Researcher: The target is the protein-export protein SecB from Betaproteobacteria: MKEQQQRFFNIEKIYVKDLSLEISNAPLVFLDSEAPKIDLQMQINDKYINEGMYEVVLTATVTAKTKDKTIFLVEVLQAGIFQIRNIEEVEMATILNIACPNVIFPYMRETISDIVTRAGFPPVILSPVNFEALYNESKQQATTNGSGQVISGPKQ

The starting design is an 87-residue minibinder: HPPSFSFTLDEFLDLERLIRDEDYEDAYEALQRLLRKAQKAADQNDNHDNYQYFQYFRAALDMISDILESKKQKKKKKKKKKKKKKQ

The predicted pose of the binder on its target:
Amino acid sequence: MKEQQQRFFNIEKIYVKDLSLEISNAPLVFLDSEAPKIDLQMQINDKYINEGMYEVVLTATVTAKTKDKTIFLVEVLQAGIFQIRNIEEVEMATILNIACPNVIFPYMRETISDIVTRAGFPPVILSPVNFEALYNESKQQATTNGSGQVISGPKQ
Amino acid sequence: HPPSFSFTLDEFLDLERLIRDEDYEDAYEALQRLLRKAQKAADQNDNHDNYQYFQYFRAALDMISDILESKKQKKKKKKKKKKKKKQ
């Protein structure tokens, strides 16, 4: 019986863990044609569950503002459960902080576009994020904290 | 237990690298092939793993399509601006 210690990766589930929408100045906001400025903030957190399973959560906070007021605020926690086995610790950190967020991000783009459209506004389409760059930056700043990254919104 | 879909960690990381390096046309072609493979696997064996990969490749392909369409629109606007300047 030959047992292989093969590197294993599986996407077990992608889901919306939490979702909130606020339109603080409805209905008057819909009568104003001023184009809002869109602000995005993102955060990555990962958590070991059991049996080689990890939850990775990508949190996006989208705020639309004019100069005087907030038009809407959306927060999405898009999560994935990943099974990852027989991977060295250094490579595991790369997978959890770069590859897994890259899996989740297309789903989060869709969730944000959908909820903003359902709210009665034109869709917000997120630009791609370089998670490798963000991870390397956070690694230089906060190697002692342990879990989670705080990420400013992507710069174009 | 896992399907013989043959999407390994190395294959996953290769796809992620194409997107990270902004090789979007190569990523688009790779995602189209992977999506067809995942759909075929899901049709043959209706398990959650095969369907989950189909959904991932679809969501990723939709994102890449939007990026490529956005680049086309940018190119058209540059052409239009050039025409106006010549007048």

Where do they meet?

Modeller: Binder helices 1 and 3 cover a hydrophobic stretch of SecB that includes strand residues Phe9 and Ile11 and helical residues Val103, Pro106 and Tyr107. Charged target residues, among them Arg7, Arg109, Glu110 and Glu132, lie around it. Every structure here, and every gain, loss or tie, is a computational estimate rather than a measurement.

Researcher: What does Leu9→His + Arg58→Leu do to the binder?

Modeller: It is predicted to bind much more weakly, with no reliable pose. Leu9, in helix 1, rests against target Arg7, Phe9, Ile87 and Ile95, a mostly greasy pocket that may suit polar histidine poorly. Leucine at 58 also cannot keep arginine's salt bridge to target Glu110.

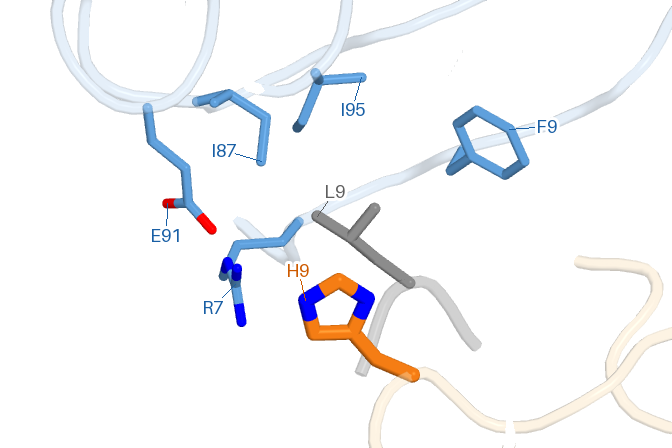
Leu9→His overlaid on the earlier pose near target Phe9 and Ile95, with the old side chain gray, the new orange and target residues blue. Throughout, dashed lines are the polar contacts of just the one model drawn; the text counts only contacts that most of the models share.

Researcher: And Phe12→Arg + Leu13→Asp + Tyr24→Glu + Asp66→Lys?

Modeller: This comes out far behind in the prediction, without a dependable placement. Leu13 and Tyr24 only graze SecB, so the likelier costs are a charge where Phe12 meets target Phe9, Ala99 and Val103, and a reversal of Asp66's attraction to target Arg109.

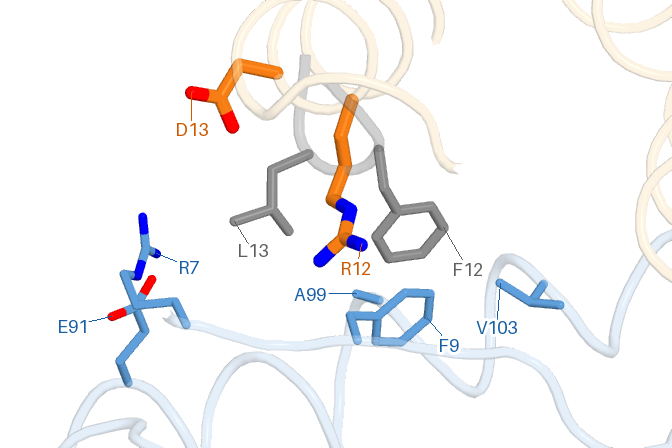
Phe12→Arg + Leu13→Asp overlaid on the earlier pose near target Phe9, Ala99 and Val103.

Researcher: What about Pro2→Val + Leu9→Phe + Phe12→Val + Tyr56→Leu?

Modeller: The predicted effect is strongly negative, and the pose becomes uncertain. Pro2 touches target Phe8, while Tyr56 in helix 3 lies against target Ile11, Val103 and Tyr107. All the replacements are hydrophobic, which suggests that shape matters too.

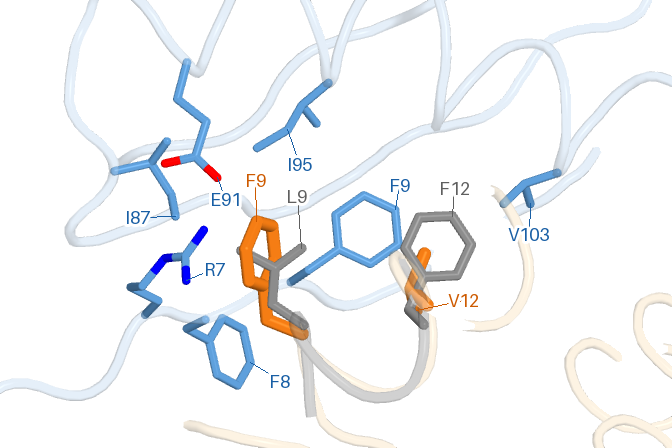
Leu9→Phe + Phe12→Val beside target Phe9, Ile95 and Val103.

Researcher: How does Gln55→Ser + Ala59→Val + Ile67→Thr fare?

Modeller: It is predicted to bind more tightly and becomes the incumbent. Gln55 hardly reaches target Tyr107, whereas serine hydrogen-bonds to it. Val59 keeps alanine's contacts with target Pro106 and Tyr107, perhaps filling the space better. Thr67 stays on target Pro128, which binder Tyr24 and Met63 now also meet, while Gln52 leaves target Lys13. The credit belongs to the set.

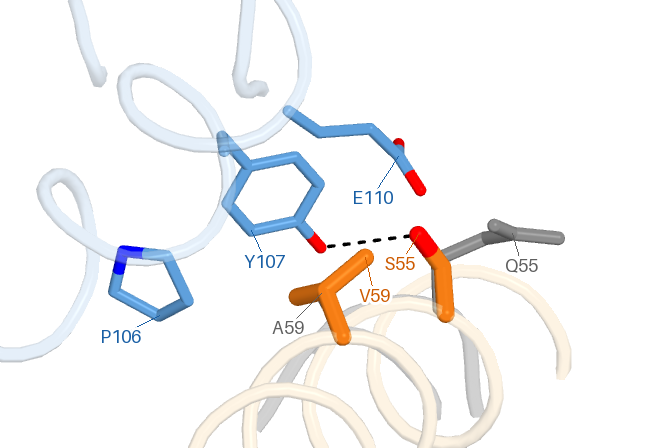
Ala59→Val + Gln55→Ser beside target Pro106 and Tyr107.

Researcher: From there, Leu13→Val + Tyr24→Met + Asp66→Arg?

Modeller: That is a far poorer predicted binder. Arg66 only brushes target Arg109, replacing a salt bridge with like charges. Met24 largely lets go of target Pro128, and Val13 makes no lasting contact. The binder shifts, loosening Leu9 from target Phe9, and both Gln52 and Tyr56 from target Tyr107.

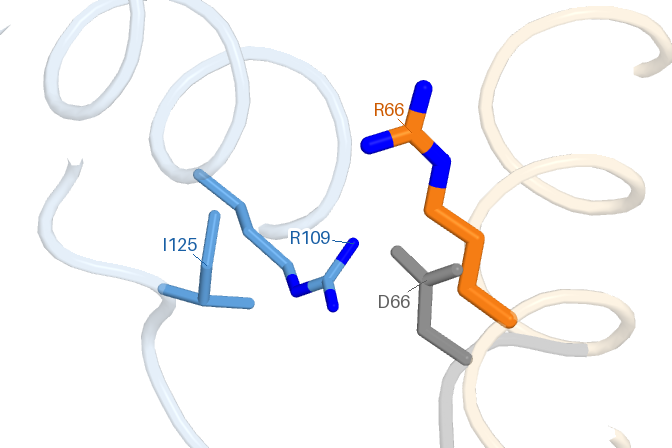
Asp66→Arg beside target Arg109 and Ile125.

Researcher: What happens with Tyr53→Leu + Met63→Val?

Modeller: Predicted binding is much weaker, and no convincing complex forms. Tyr53 hydrogen-bonds to target Asn10 and the Ile11 backbone, which leucine's side chain cannot do. Met63 reaches target Phe105, Pro106, Arg109 and Pro128, a span probably too wide for short, branched valine.

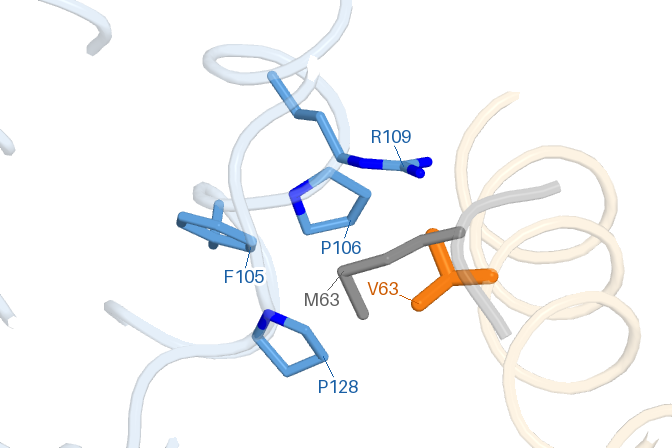
Met63→Val among target Phe105, Pro106, Arg109 and Pro128.

Researcher: And Tyr56→Thr + Asp66→Glu?

Modeller: The design falls far behind in the prediction, with its placement unresolved. Threonine probably cannot cover target Ile11, Val103 and Tyr107 as the ring does. Glutamate keeps the charge facing target Arg109, but its extra length could also matter.

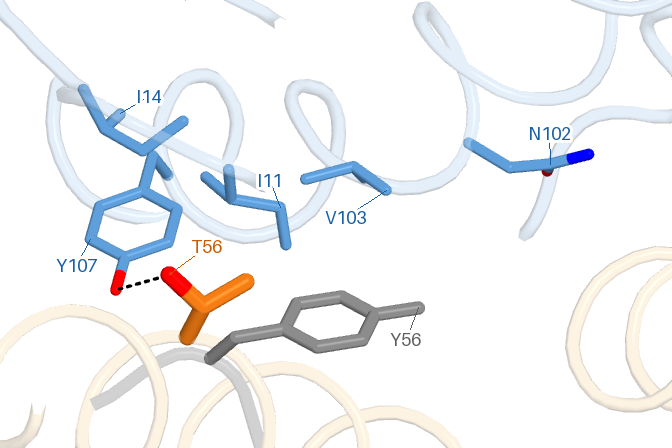
Tyr56→Thr near target Ile11, Val103 and Tyr107.

Researcher: What of Arg20→His + Val59→Trp?

Modeller: The predicted effect is large and negative, leaving no trustworthy pose. Arg20 lies against target Asn130 and forms a salt bridge with Glu132; histidine is shorter and mostly uncharged. Tryptophan may also be too bulky for valine's place against target Pro106 and Tyr107.

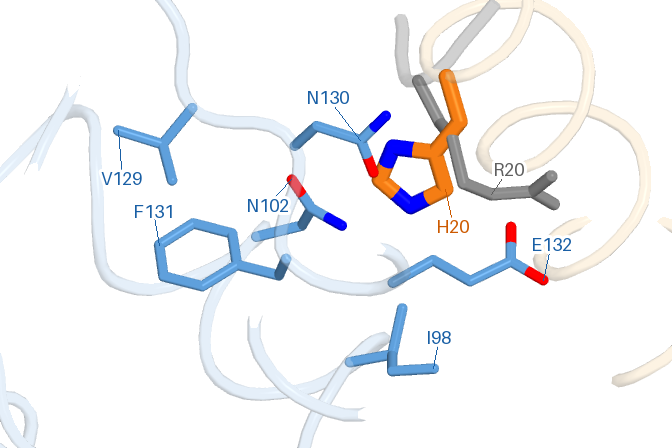
Arg20→His near target Asn130 and Glu132.

Researcher: Suppose it is Leu9→Gln + Asp10→Gln + Leu13→His + Tyr56→Ile?

Modeller: It is predicted to bind far more weakly, and the docking is unreliable. Gln9 brings a polar group to target Phe9 and Ile95, Gln10 lacks the charge that pairs with target Arg7, and Ile56 lacks the ring. Any of these could outweigh the change at peripheral Leu13.

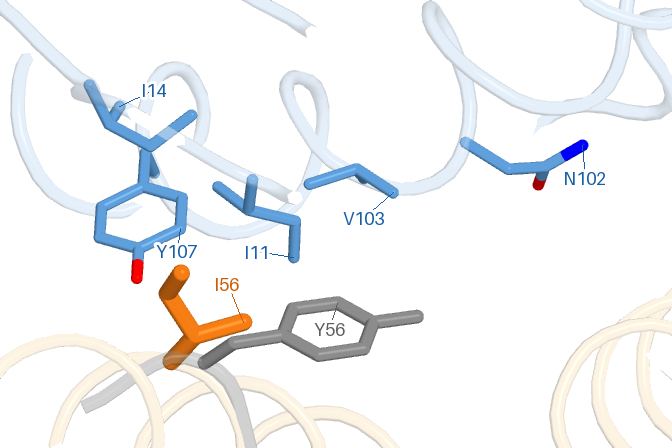
Tyr56→Ile overlaid on the earlier pose near target Ile11, Val103 and Tyr107.

Researcher: How about Leu9→Arg + Arg20→Tyr + Tyr53→Arg + Asp66→Asn?

Modeller: This is a much poorer predicted binder, lacking a credible pose. Arg9 would put positive charge in a hydrophobic pocket beside target Arg7. Tyr20 and Asn66 give up the charges that pair with target Glu132 and Arg109, and Arg53 removes the ring from target Ile11.

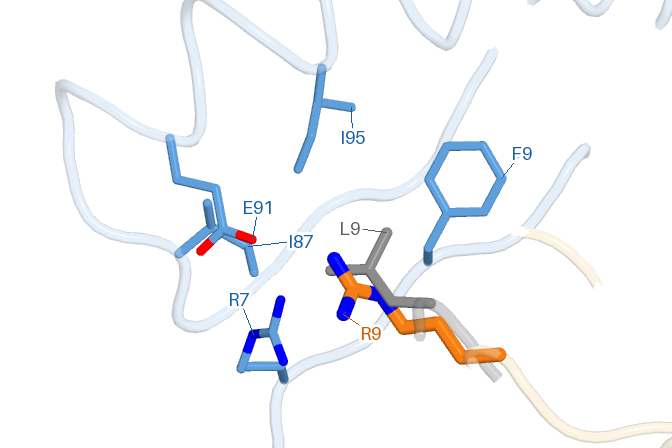
Leu9→Arg overlaid on the earlier pose near target Arg7, Phe9 and Ile95.

Researcher: And Tyr24→Ala + Tyr53→Asn + Tyr56→Trp + Asp66→Asn?

Modeller: The prediction puts it far behind, with no settled binding mode. Ala24 and Asn53 are probably too short for tyrosine's contacts with target Pro128 and Ile11, respectively, and Asn66 again removes a charge. With those changes alongside, the larger ring at 56 cannot be judged.

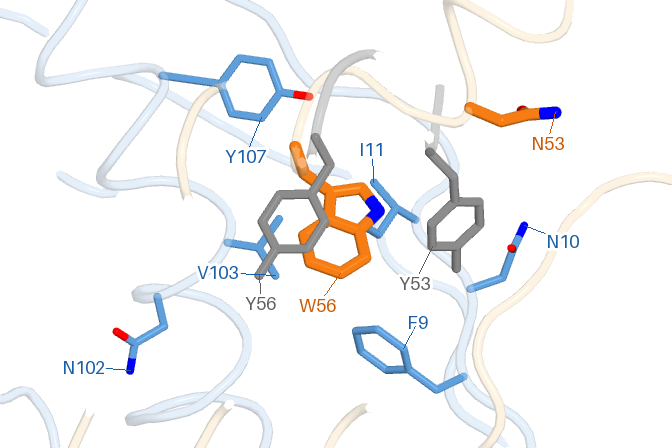
Tyr56→Trp + Tyr53→Asn overlaid on the earlier pose near target Asn10, Ile11 and Tyr107.

Researcher: What does Gln52→Asn + Asp62→Arg + Thr67→Val do?

Modeller: The predicted effect is about neutral, so the incumbent stays. Asn52 trades a hydrogen bond to target Tyr107 for bonds to the backbone of target Ile11 and Glu12. Arg62 turns a like-charge encounter with target Glu110 into a salt bridge, Val67 stays on target Pro128, and Tyr53 bonds to the target's Phe9 backbone. The contacts don't explain the lack of gain.

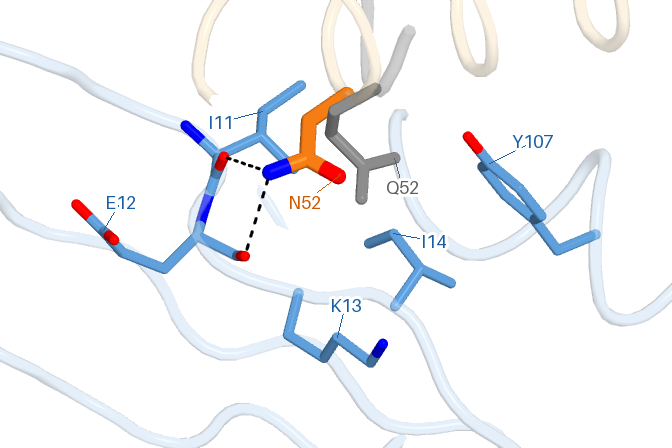
Gln52→Asn beside target Ile11, Glu12 and Tyr107.

Researcher: What about Tyr53→Phe + Asp66→Tyr?

Modeller: Binding is predicted to be far weaker, and the pose is in doubt. Phenylalanine keeps the ring but drops the hydroxyl, presumably needed for hydrogen bonding around target Asn10 and Ile11. Tyr66 cannot form a salt bridge with target Arg109, so either mutation could be responsible.

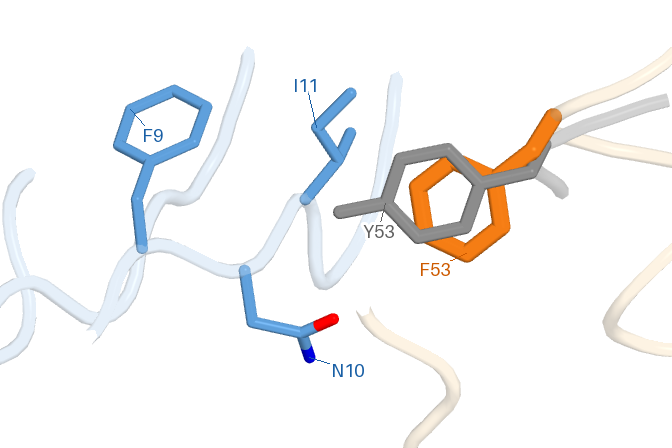
Tyr53→Phe beside target Phe9, Asn10 and Ile11.

Researcher: And Glu16→Gln + Arg20→Gly + Tyr56→Arg + Thr67→Ser?

Modeller: It comes out far behind in the prediction, with no clear placement. Gly20 forfeits the pairing with target Glu132 and may weaken helix 1, while Arg56 brings charge to target Ile11 and Val103. The changes at 16, against target Ile98 and Asn102, and at 67, against target Pro128, look milder.

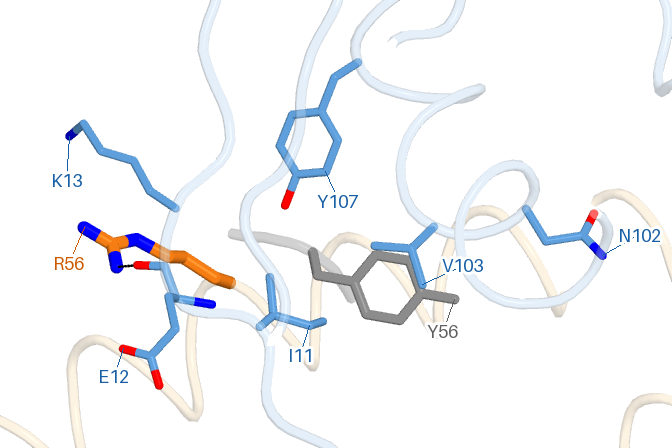
Tyr56→Arg near target Ile11, Val103 and Tyr107.

Researcher: How does Phe12→Leu + Glu16→Gln fare?

Modeller: It is a better predicted binder and takes over as incumbent. Leu12 keeps phenylalanine's contacts with target Phe9 and Val103, so a ring is not required there. Gln16 stays against target Asn102 and moves from Ile98 to Ala99, hydrogen-bonding to its backbone. An amide can donate that bond where a carboxylate cannot, which may help, though neither mutation appears alone.

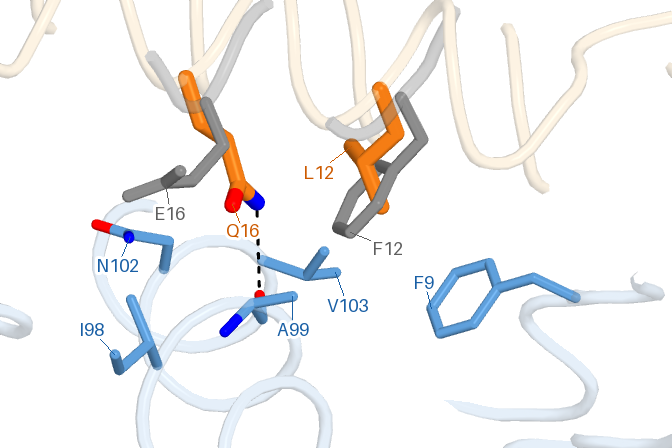
Glu16→Gln + Phe12→Leu near target Phe9, Ala99, Asn102 and Val103.

Researcher: On that design, Asp62→Arg + Leu68→Ile?

Modeller: Predicted binding is essentially unchanged, and the incumbent holds. Arg62 again pairs with target Glu110, while neither residue at 68 steadily touches SecB. Binder Phe7 and Gln52 pick up target Ile11 and Ile14, respectively, but Tyr24 loses target Pro128 and Tyr56 loses Ile11, so the changes may cancel.

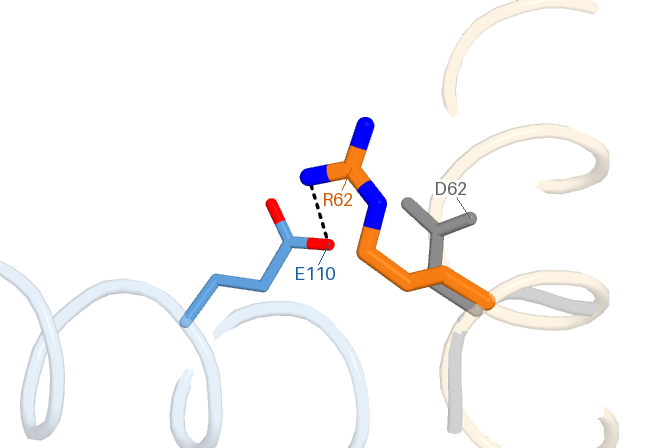
Asp62→Arg beside target Glu110.

Researcher: What of Ala30→Val + His48→Glu + Gln52→Asn?

Modeller: It comes out level in the prediction and is not carried forward. Position 30 remains away from the interface. Glu48 loses histidine's hydrogen bond to the target's Glu12 backbone and only skims Lys13. Asn52 again swaps target Tyr107 for the strand backbone, and Ser55 nestles against Tyr107, apparently an even exchange overall.

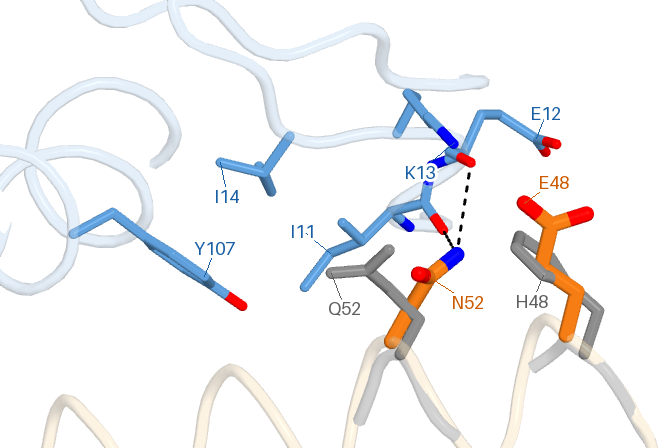
Gln52→Asn + His48→Glu near target Ile11, Glu12 and Lys13.

Researcher: And Asp46→Pro + His48→Glu + Asp49→His + Asp62→Arg?

Modeller: This is predicted to bind more tightly and becomes the incumbent. Glu48 now trades the backbone bond for a salt bridge with target Lys13, and Arg62 pairs with target Glu110. His49 gives up aspartate's hydrogen bond to target Asn10 but removes a negative charge near target Glu12. Loop position 46 has no stable contact either way. Glu48 and Arg62 each appeared in neutral designs, so the gain may depend on the combination.

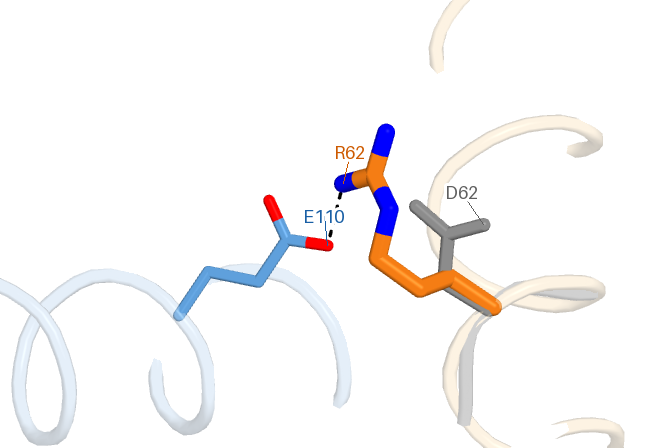
Asp62→Arg next to target Glu110.

Researcher: Which design is best overall, and what does SecB want?

Modeller: That last one, a far better predicted binder than the start, with a confidently modelled interface: HPPSFSFTLDELLDLQRLIRDEDYEDAYEALQRLLRKAQKAADQNPNEHNYQYFSYFRVALRMISDTLESKKQKKKKKKKKKKKKKQ

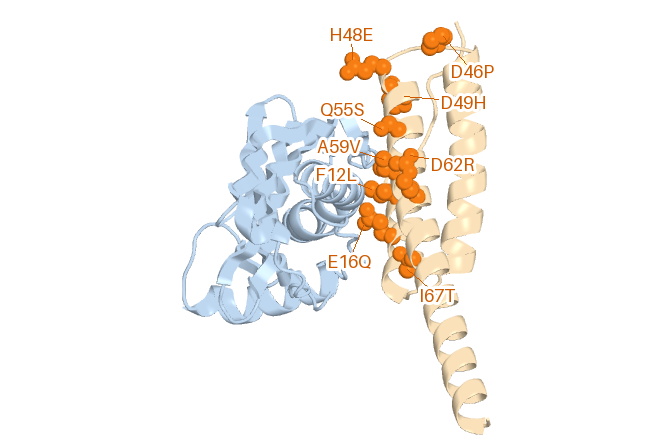
The final complex, with the target pale blue, the binder pale orange and side chains that differ from the start as orange spheres.

Modeller: The predictions favor a closely fitted hydrophobic core. Binder Leu9 and Leu12 cover target Phe9, Ile95 and Val103; Tyr53 and Tyr56 flank target Ile11; and compact Val59 and long Met63 sit around target Pro106. Hydrogen bonds come from Tyr53 to target Asn10 and Ile11, Gln16 to the target's Ala99 backbone, and Gln52 and Ser55 to target Tyr107.

At the rim they favor opposite charges: binder Asp10, Glu48 and Asp66 facing target Arg7, Lys13 and Arg109, and binder Arg20 and Arg62 facing target Glu132 and Glu110, although a new salt bridge does not guarantee a gain. Positions 52 and 67 tolerate modest changes.

They disfavor charged or polar replacements in the core, great bulk at 59, and losing Leu9, Arg20, Tyr53, Tyr56 or Asp66. Those replacements always come with other mutations, so each warning is an inference.